Engineer: The target is a bacterial pyridoxamine 5'-phosphate oxidase family protein: MAKPDTDEIRNILKGLFSSQNLAVLSTHQDGQPYASLVAFVASDDLRQIYFATPNTTRKYANLMTDSRVAFLIDSRLNEESDLHSAIAVTAMGSATEIDKAVNNRFMAQYLDKHPYLESFIKSPTCSWIRVDIASYYLVRRFQNVMELHLDQ

The starting nanobody is: QVQLVESGGGLVQAGGSLRLSCAASGATFSLAAITWFRQAPGKEREFVAAVGWDVDLTTYLPSVKGRFTISRDNAKNTVYLQMSSLKPEDTAVYYCGGLTENSLGGEFGYDYWGQGTQVTVSS

Predicted starting complex, target first:
Amino acid sequence: MAKPDTDEIRNILKGLFSSQNLAVLSTHQDGQPYASLVAFVASDDLRQIYFATPNTTRKYANLMTDSRVAFLIDSRLNEESDLHSAIAVTAMGSATEIDKAVNNRFMAQYLDKHPYLESFIKSPTCSWIRVDIASYYLVRRFQNVMELHLDQ
Amino acid sequence: QVQLVESGGGLVQAGGSLRLSCAASGATFSLAAITWFRQAPGKEREFVAAVGWDVDLTTYLPSVKGRFTISRDNAKNTVYLQMSSLKPEDTAVYYCGGLTENSLGGEFGYDYWGQGTQVTVSS
Repeated sequence: MAKPDTDEIRNILKGLFSSQNLAVLSTHQDGQPYASLVAFVASDDLRQIYFATPNTTRKYANLMTDSRVAFLIDSRLNEESDLHSAIAVTAMGSATEIDKAVNNRFMAQYLDKHPYLESFIKSPTCSWIRVDIASYYLVRRFQNVMELHLDQ
Repeated sequence: QVQLVESGGGLVQAGGSLRLSCAASGATFSLAAITWFRQAPGKEREFVAAVGWDVDLTTYLPSVKGRFTISRDNAKNTVYLQMSSLKPEDTAVYYCGGLTENSLGGEFGYDYWGQGTQVTVSS
């Protein structure tokens, strides 16, 4: 079987990210894993994923102490058909808080994707987070595993 | 499944002080933060101050920073807003909102709201 090329993996990831609104964010406190949900948007070149969070949450405290994070993004319906057709991706990267007052085109894209979250992101208690992605690990159809490594 | 009840409002002269309380009951282990908001008649609801429920993070509206202090007492499941150097523009109904870790719904992402307590600052 031929190995998927980079363009195929990128197209699958872009399709998944356009169809899915929420990601599971994994953070940790001194190695203790913590999982939470975020609404996200991904850059077209797949190098960055952005999300917003209240700045008083456990996920925020965790990522401010250690920037290493992961996402799980999947197409599951929580039905038996997921065993055959669901796609899941793990994205691994490093989180940085971005000043909302600085011109950032991805905040506009975030609101285009999530128009209902305008008051949420504009709240002064809400922080804007960029994750610079190092790698993607894609699984589909049980055993079809693909990897995309972006630098470093 | 969390109930929030505000108290401590009242009438006070400009320059005076009040302490508001937000008492939480029910499934309080699920809270991530408590936030004070205020709403003057004919105006939009405005953020005032927030504190994490189990993290020591606070944020303030710039116009109240240095005058208001938010704090929590987890043994009493209560968050306080100490208001000092009160001005007539601080007149509003003050209410607390609570959120869970994964809150993305509701106004400003808050899942729980109290019924409010009136603060009136006379000149």

With each chain numbered sequentially, how does the binder sit?

Analyst: Its CDR2 lies against target Asn55 through Ala61, and framework Phe47 rests on target Pro124 and Thr125. In CDR3, Glu101 forms a salt bridge with target Lys59 and hydrogen-bonds to target Tyr34. All structures and effects on binding here come from computation, not experiment.

Engineer: What does Leu99→Phe + Asn102→Gly do?

Analyst: Predicted affinity rises, and this becomes the working design. Phe99 keeps leucine's contact with target Pro54 and adds Thr57, while Gly102 gives up asparagine's hydrogen bond to the target Leu37 backbone. Binder Glu107 also reaches Pro54. The broader ring may fit better, but either change could be responsible.

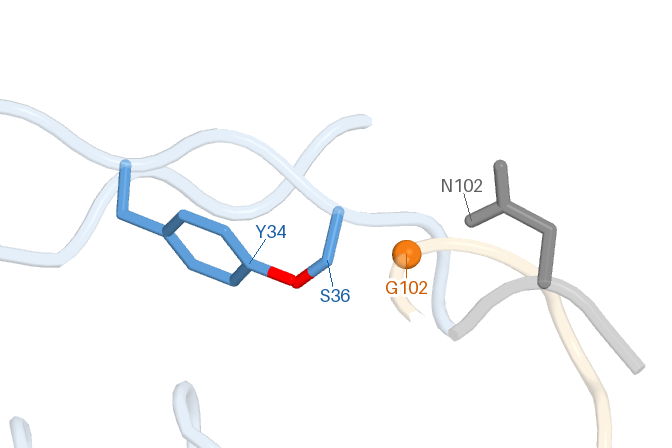
Asn102→Gly near target Tyr34 and Ser36, with the old binder overlaid on the new pose (old side chain gray, new orange, target blue). Each close-up shows one of several predicted models, with close polar atoms joined by dashes; only those that persist from model to model count as bonds in the text.

Engineer: And Gly52→Asn + Leu57→Ile?

Analyst: That scores far below the working design. Gly52 grazed target Thr56, and Leu57 lay against Thr56, Tyr60 and Ala61. The variant has no reliable pose to explain the loss.

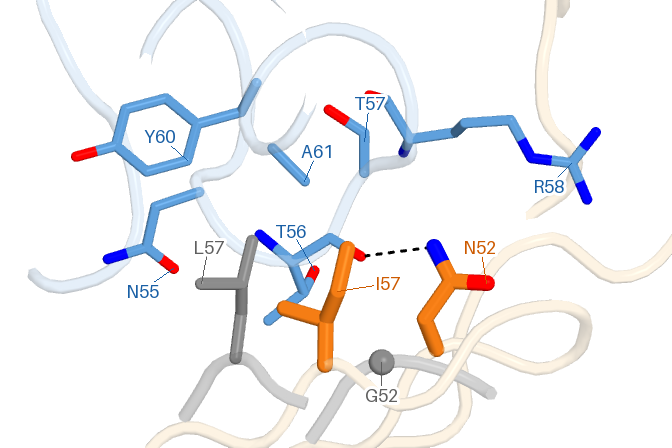
Gly52→Asn + Leu57→Ile near target Asn55, Thr56 and Tyr60.

Engineer: What about Leu57→Ile + Phe108→Val?

Analyst: Predicted affinity is about level, so neither is kept. Ile57 trades target Ala61 for Asn55, while the smaller Val108 holds target Tyr116 but loses Leu117.

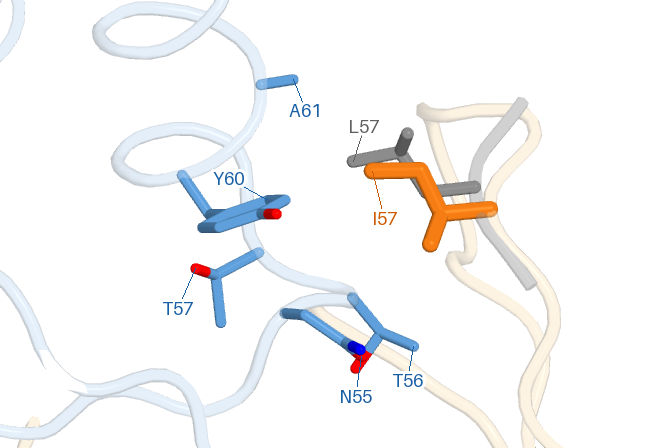
Leu57→Ile near target Asn55, Thr56 and Tyr60.

Engineer: And Gly52→Asn + Leu57→Ile + Thr58→Ala?

Analyst: The modelled interaction gets stronger, and all three carry forward. Asn52's amide hydrogen-bonds to the target backbone at Asn55 and Thr57, and binder Ala33 pairs backbones with target Thr56. Ile57 retains only target Tyr60. The other two changes fared badly without Thr58→Ala, so it makes the difference here. Ala58 has no lasting target contact and may instead let the loop settle.

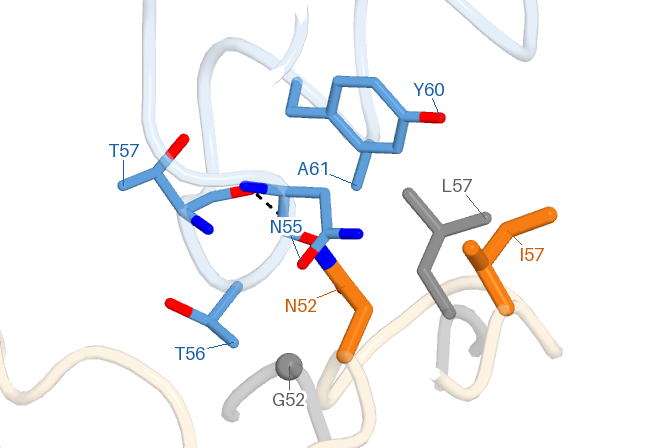
Gly52→Asn + Leu57→Ile near target Asn55, Thr57 and Tyr60, with the old binder overlaid on the new pose.

Engineer: How does Gly106→Pro + Tyr110→Phe fare?

Analyst: It is predicted to destabilize the complex greatly. Pro106 leans on target Phe120, but Phe110 loses a faint touch on target Thr125, and binder Ala33 loses its backbone bond. Proline may restrict the loop unfavorably.

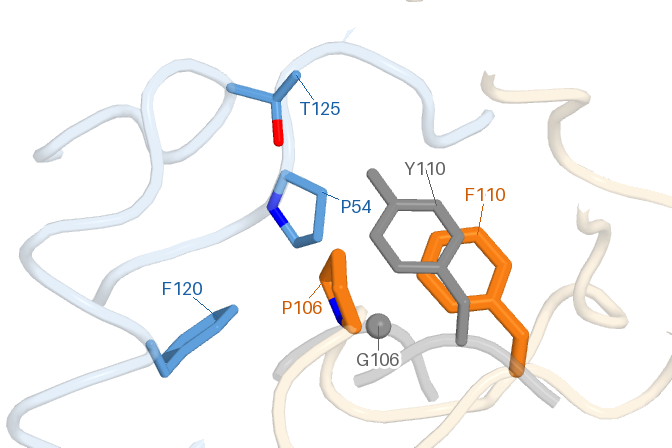
Gly106→Pro + Tyr110→Phe near target Pro54, Phe120 and Thr125.

Engineer: And Thr100→Asp + Phe108→Val?

Analyst: This scores above the working design and replaces it. Position 100 has no persistent contact before or after, and Val108 only brushes target Tyr116 and Leu117. Binder Gly102 gains a backbone-to-backbone hydrogen bond with target Leu37, so the benefit may come indirectly through loop shape.

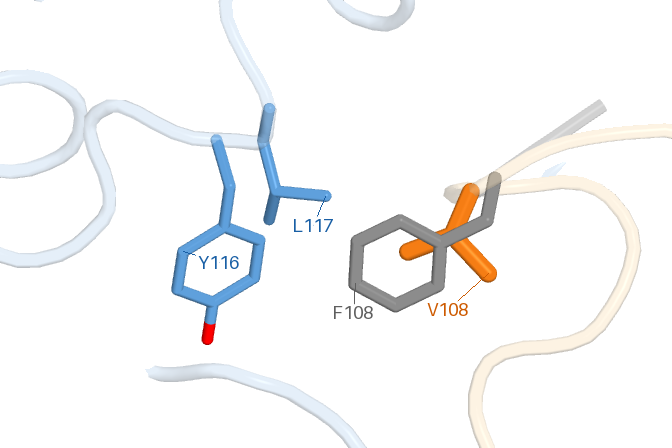
Phe108→Val near target Tyr116 and Leu117.

Engineer: What of Phe29→Tyr + Ala32→Leu + Gly102→Phe?

Analyst: Predicted affinity falls. Position 29 loses its backbone bond to target Arg58, and position 32 leaves target Thr57. Phe102 reaches target Tyr34 but forfeits the Leu37 bond. Larger side chains may prevent the backbone from approaching closely.

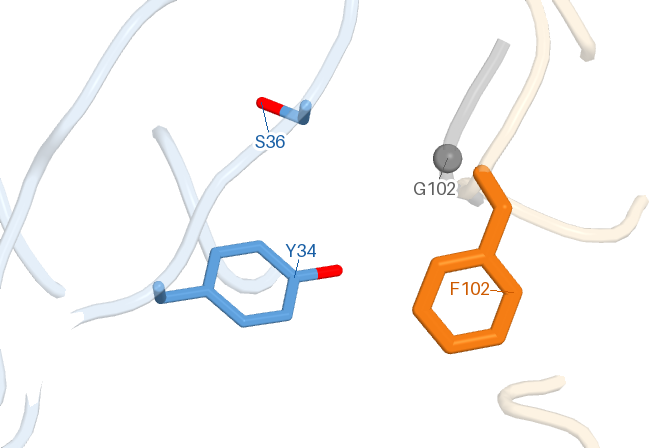
Gly102→Phe near target Tyr34 and Ser36.

Engineer: And Asn52→Gly + Gly106→Tyr + Glu107→Leu?

Analyst: The modelled interaction gets much weaker. Tyr106 takes over Glu107's contacts with target Pro54 and Phe120, while Leu107 meets Leu117. Asparagine's hydrogen bonds disappear, along with CDR1's bonds to target Thr56 and Arg58, which the new packing apparently cannot offset.

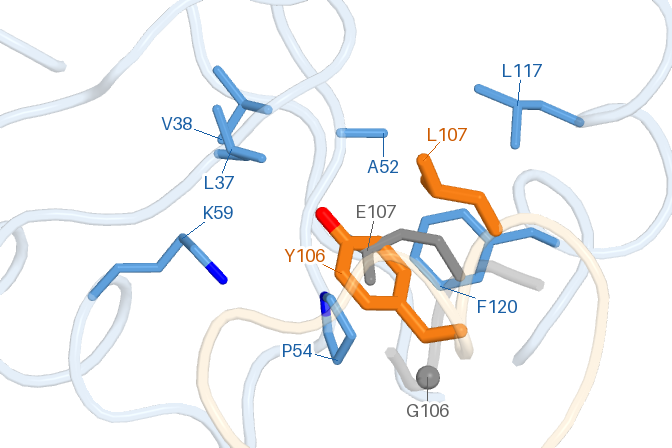
Gly106→Tyr + Glu107→Leu near target Pro54, Leu117 and Phe120.

Engineer: What about Ala32→Val + Asn52→Asp + Phe99→Val?

Analyst: It scores far below the working design and cannot be placed confidently. The original residues all engage target Thr57. Aspartate lacks asparagine's side-chain hydrogen-bond donor, and valine lacks phenylalanine's reach, but these are only possible causes.

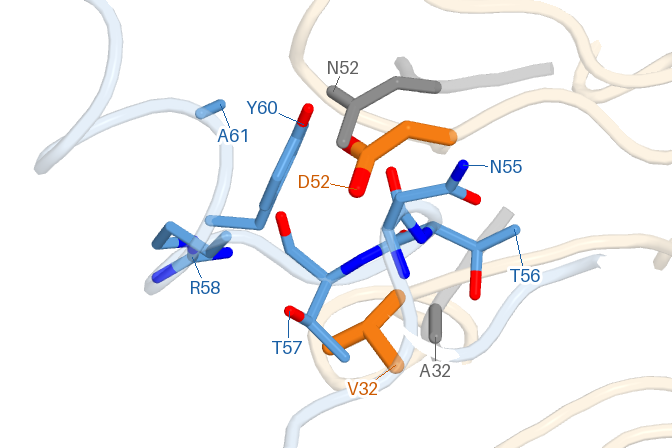
Ala32→Val + Asn52→Asp near target Asn55 and Thr57, overlaid on the earlier design's pose.

Engineer: And Asn52→Gly + Glu107→Leu?

Analyst: Predicted affinity falls sharply. Leu107 keeps target Phe120 but loses Pro54, and the hydrogen bonds from binder Asn52 and CDR1 vanish again. This pair is thus damaging even without Tyr106.

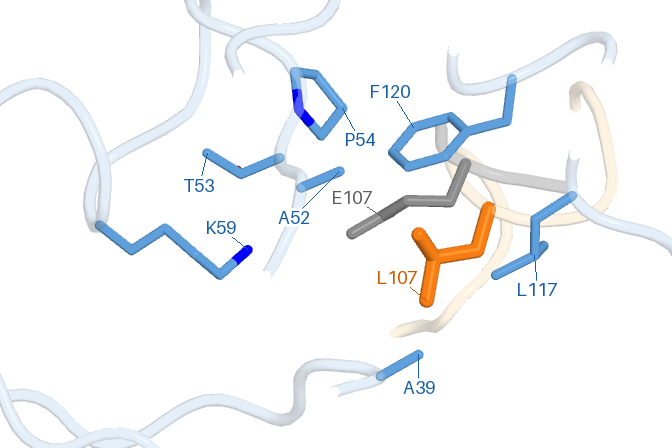
Glu107→Leu near target Pro54, Lys59 and Phe120.

Engineer: How about Ala33→Val + Glu107→Leu?

Analyst: The pair is predicted to destabilize the complex severely. The binder shifts, Val33 touches target Thr56 without the backbone bond, and Leu107 only skims the target around Phe120. Valine's branching may crowd the backbone, though Leu107 could also be responsible.

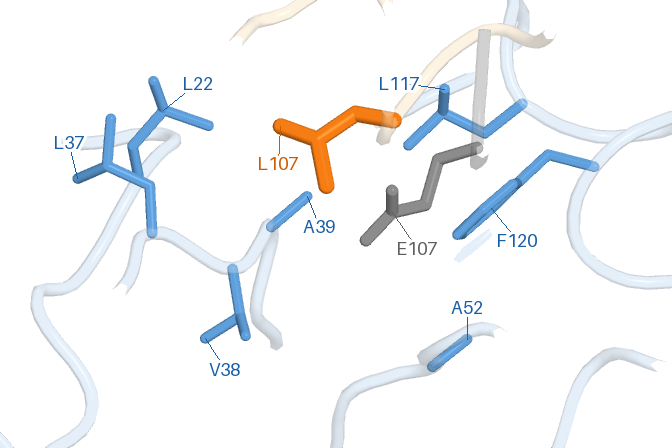
Glu107→Leu near target Leu37, Leu117 and Phe120.

Engineer: And Asn52→Arg + Glu107→Gln?

Analyst: This scores far lower, with no dependable pose. Arginine may be too long for asparagine's place against target Thr56, and glutamine removes a charge from the residue lying on target Pro54 and Phe120. Their effects cannot be separated.

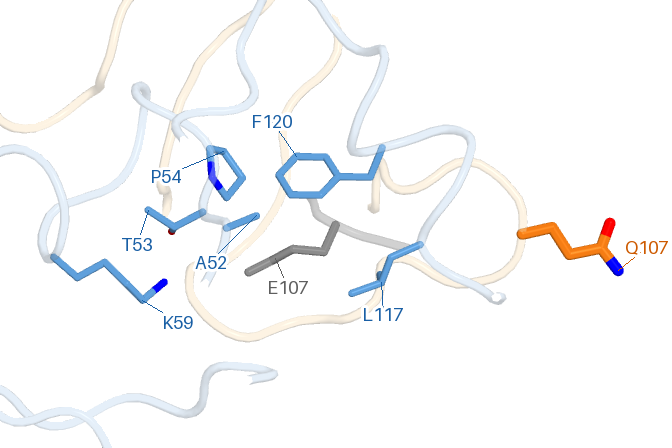
Glu107→Gln near target Pro54 and Phe120, overlaid on the earlier design's pose.

Engineer: What does Val55→Ile + Thr59→Asn do?

Analyst: Predicted affinity drops steeply. Val55 touched target Ala61, while Thr59 hydrogen-bonded to target Asn55 and rested on Pro124. Longer side chains may not fit, but the new placement is too uncertain to tell.

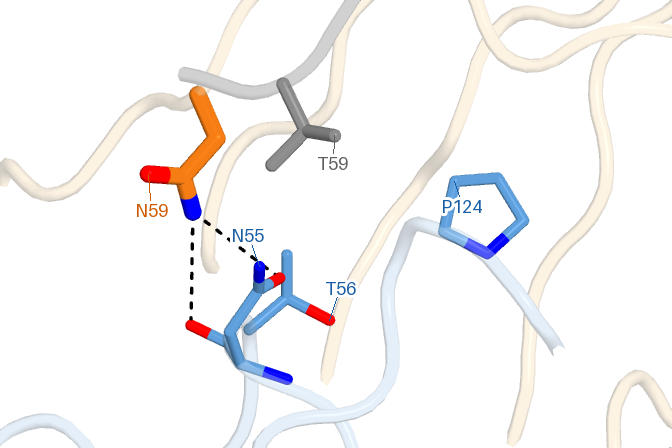
Thr59→Asn near target Asn55, Thr56 and Pro124.

Engineer: And Thr59→Ser + Gly102→Ile?

Analyst: The modelled interaction weakens greatly, and no trustworthy pose emerges. Serine keeps the hydroxyl but lacks a methyl that may help against target Pro124. Isoleucine could obstruct backbone pairing with target Leu37.

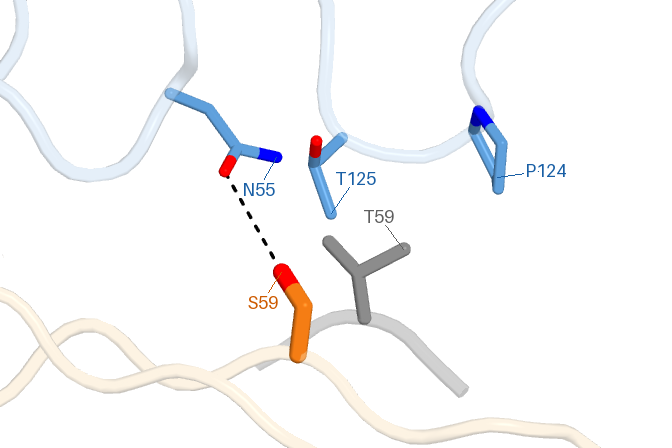
Thr59→Ser near target Asn55, Pro124 and Thr125.

Engineer: What about Asn52→Gly + Phe99→Arg?

Analyst: It scores far below the working design, with its placement unresolved. Removing the amide that bonds to the target backbone could hurt, as could putting a charge where the ring met target Pro54.

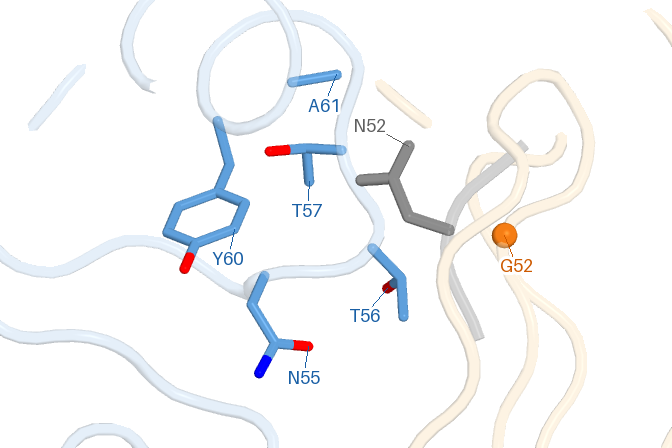
Asn52→Gly near target Asn55, Thr56 and Thr57.

Engineer: And Phe99→Met + Glu101→Ala?

Analyst: Predicted affinity falls a long way. The pose moves, and neither new residue holds a target contact. Alanine cannot replace glutamate's salt bridge to target Lys59 or its hydrogen bond to Tyr34, which probably matters alongside the lost ring.

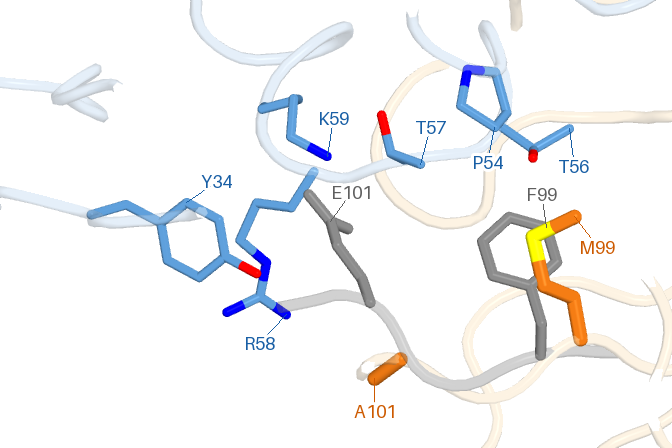
Phe99→Met + Glu101→Ala near target Tyr34, Pro54 and Lys59.

Engineer: Which design comes out best?

Analyst: The one carrying Gly52→Asn + Leu57→Ile + Thr58→Ala + Leu99→Phe + Thr100→Asp + Asn102→Gly + Phe108→Val. It scores far above the start, with a confidently predicted interface: QVQLVESGGGLVQAGGSLRLSCAASGATFSLAAITWFRQAPGKEREFVAAVNWDVDIATYLPSVKGRFTISRDNAKNTVYLQMSSLKPEDTAVYYCGGFDEGSLGGEVGYDYWGQGTQVTVSS

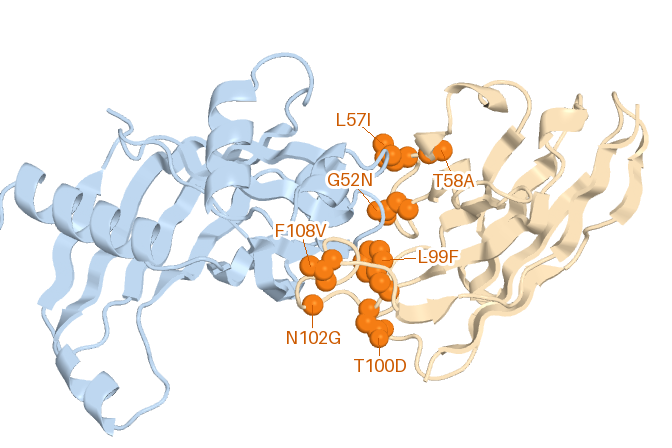
The whole final complex, with the target pale blue, the binder pale orange and changed side chains as orange spheres.

Engineer: What does this target want from a binder?

Analyst: The predictions favor close hydrogen bonding along target Asn55 to Lys59. On the binder, that means an amide at 52 supported by Ala58, threonine at 59 and a carboxylate at 101. They also favor small residues at 32, 33 and 102, where the chains approach closely, an aromatic ring at 99 against target Pro54, and glutamate at 107 against Pro54 and Phe120.

They disfavor variants that enlarge those small residues or binder Gly106, or replace binder Asn52 or Glu107. These changes come in groups, so individual preferences remain inferences, but extra packing repeatedly fails to make up for lost backbone hydrogen bonds.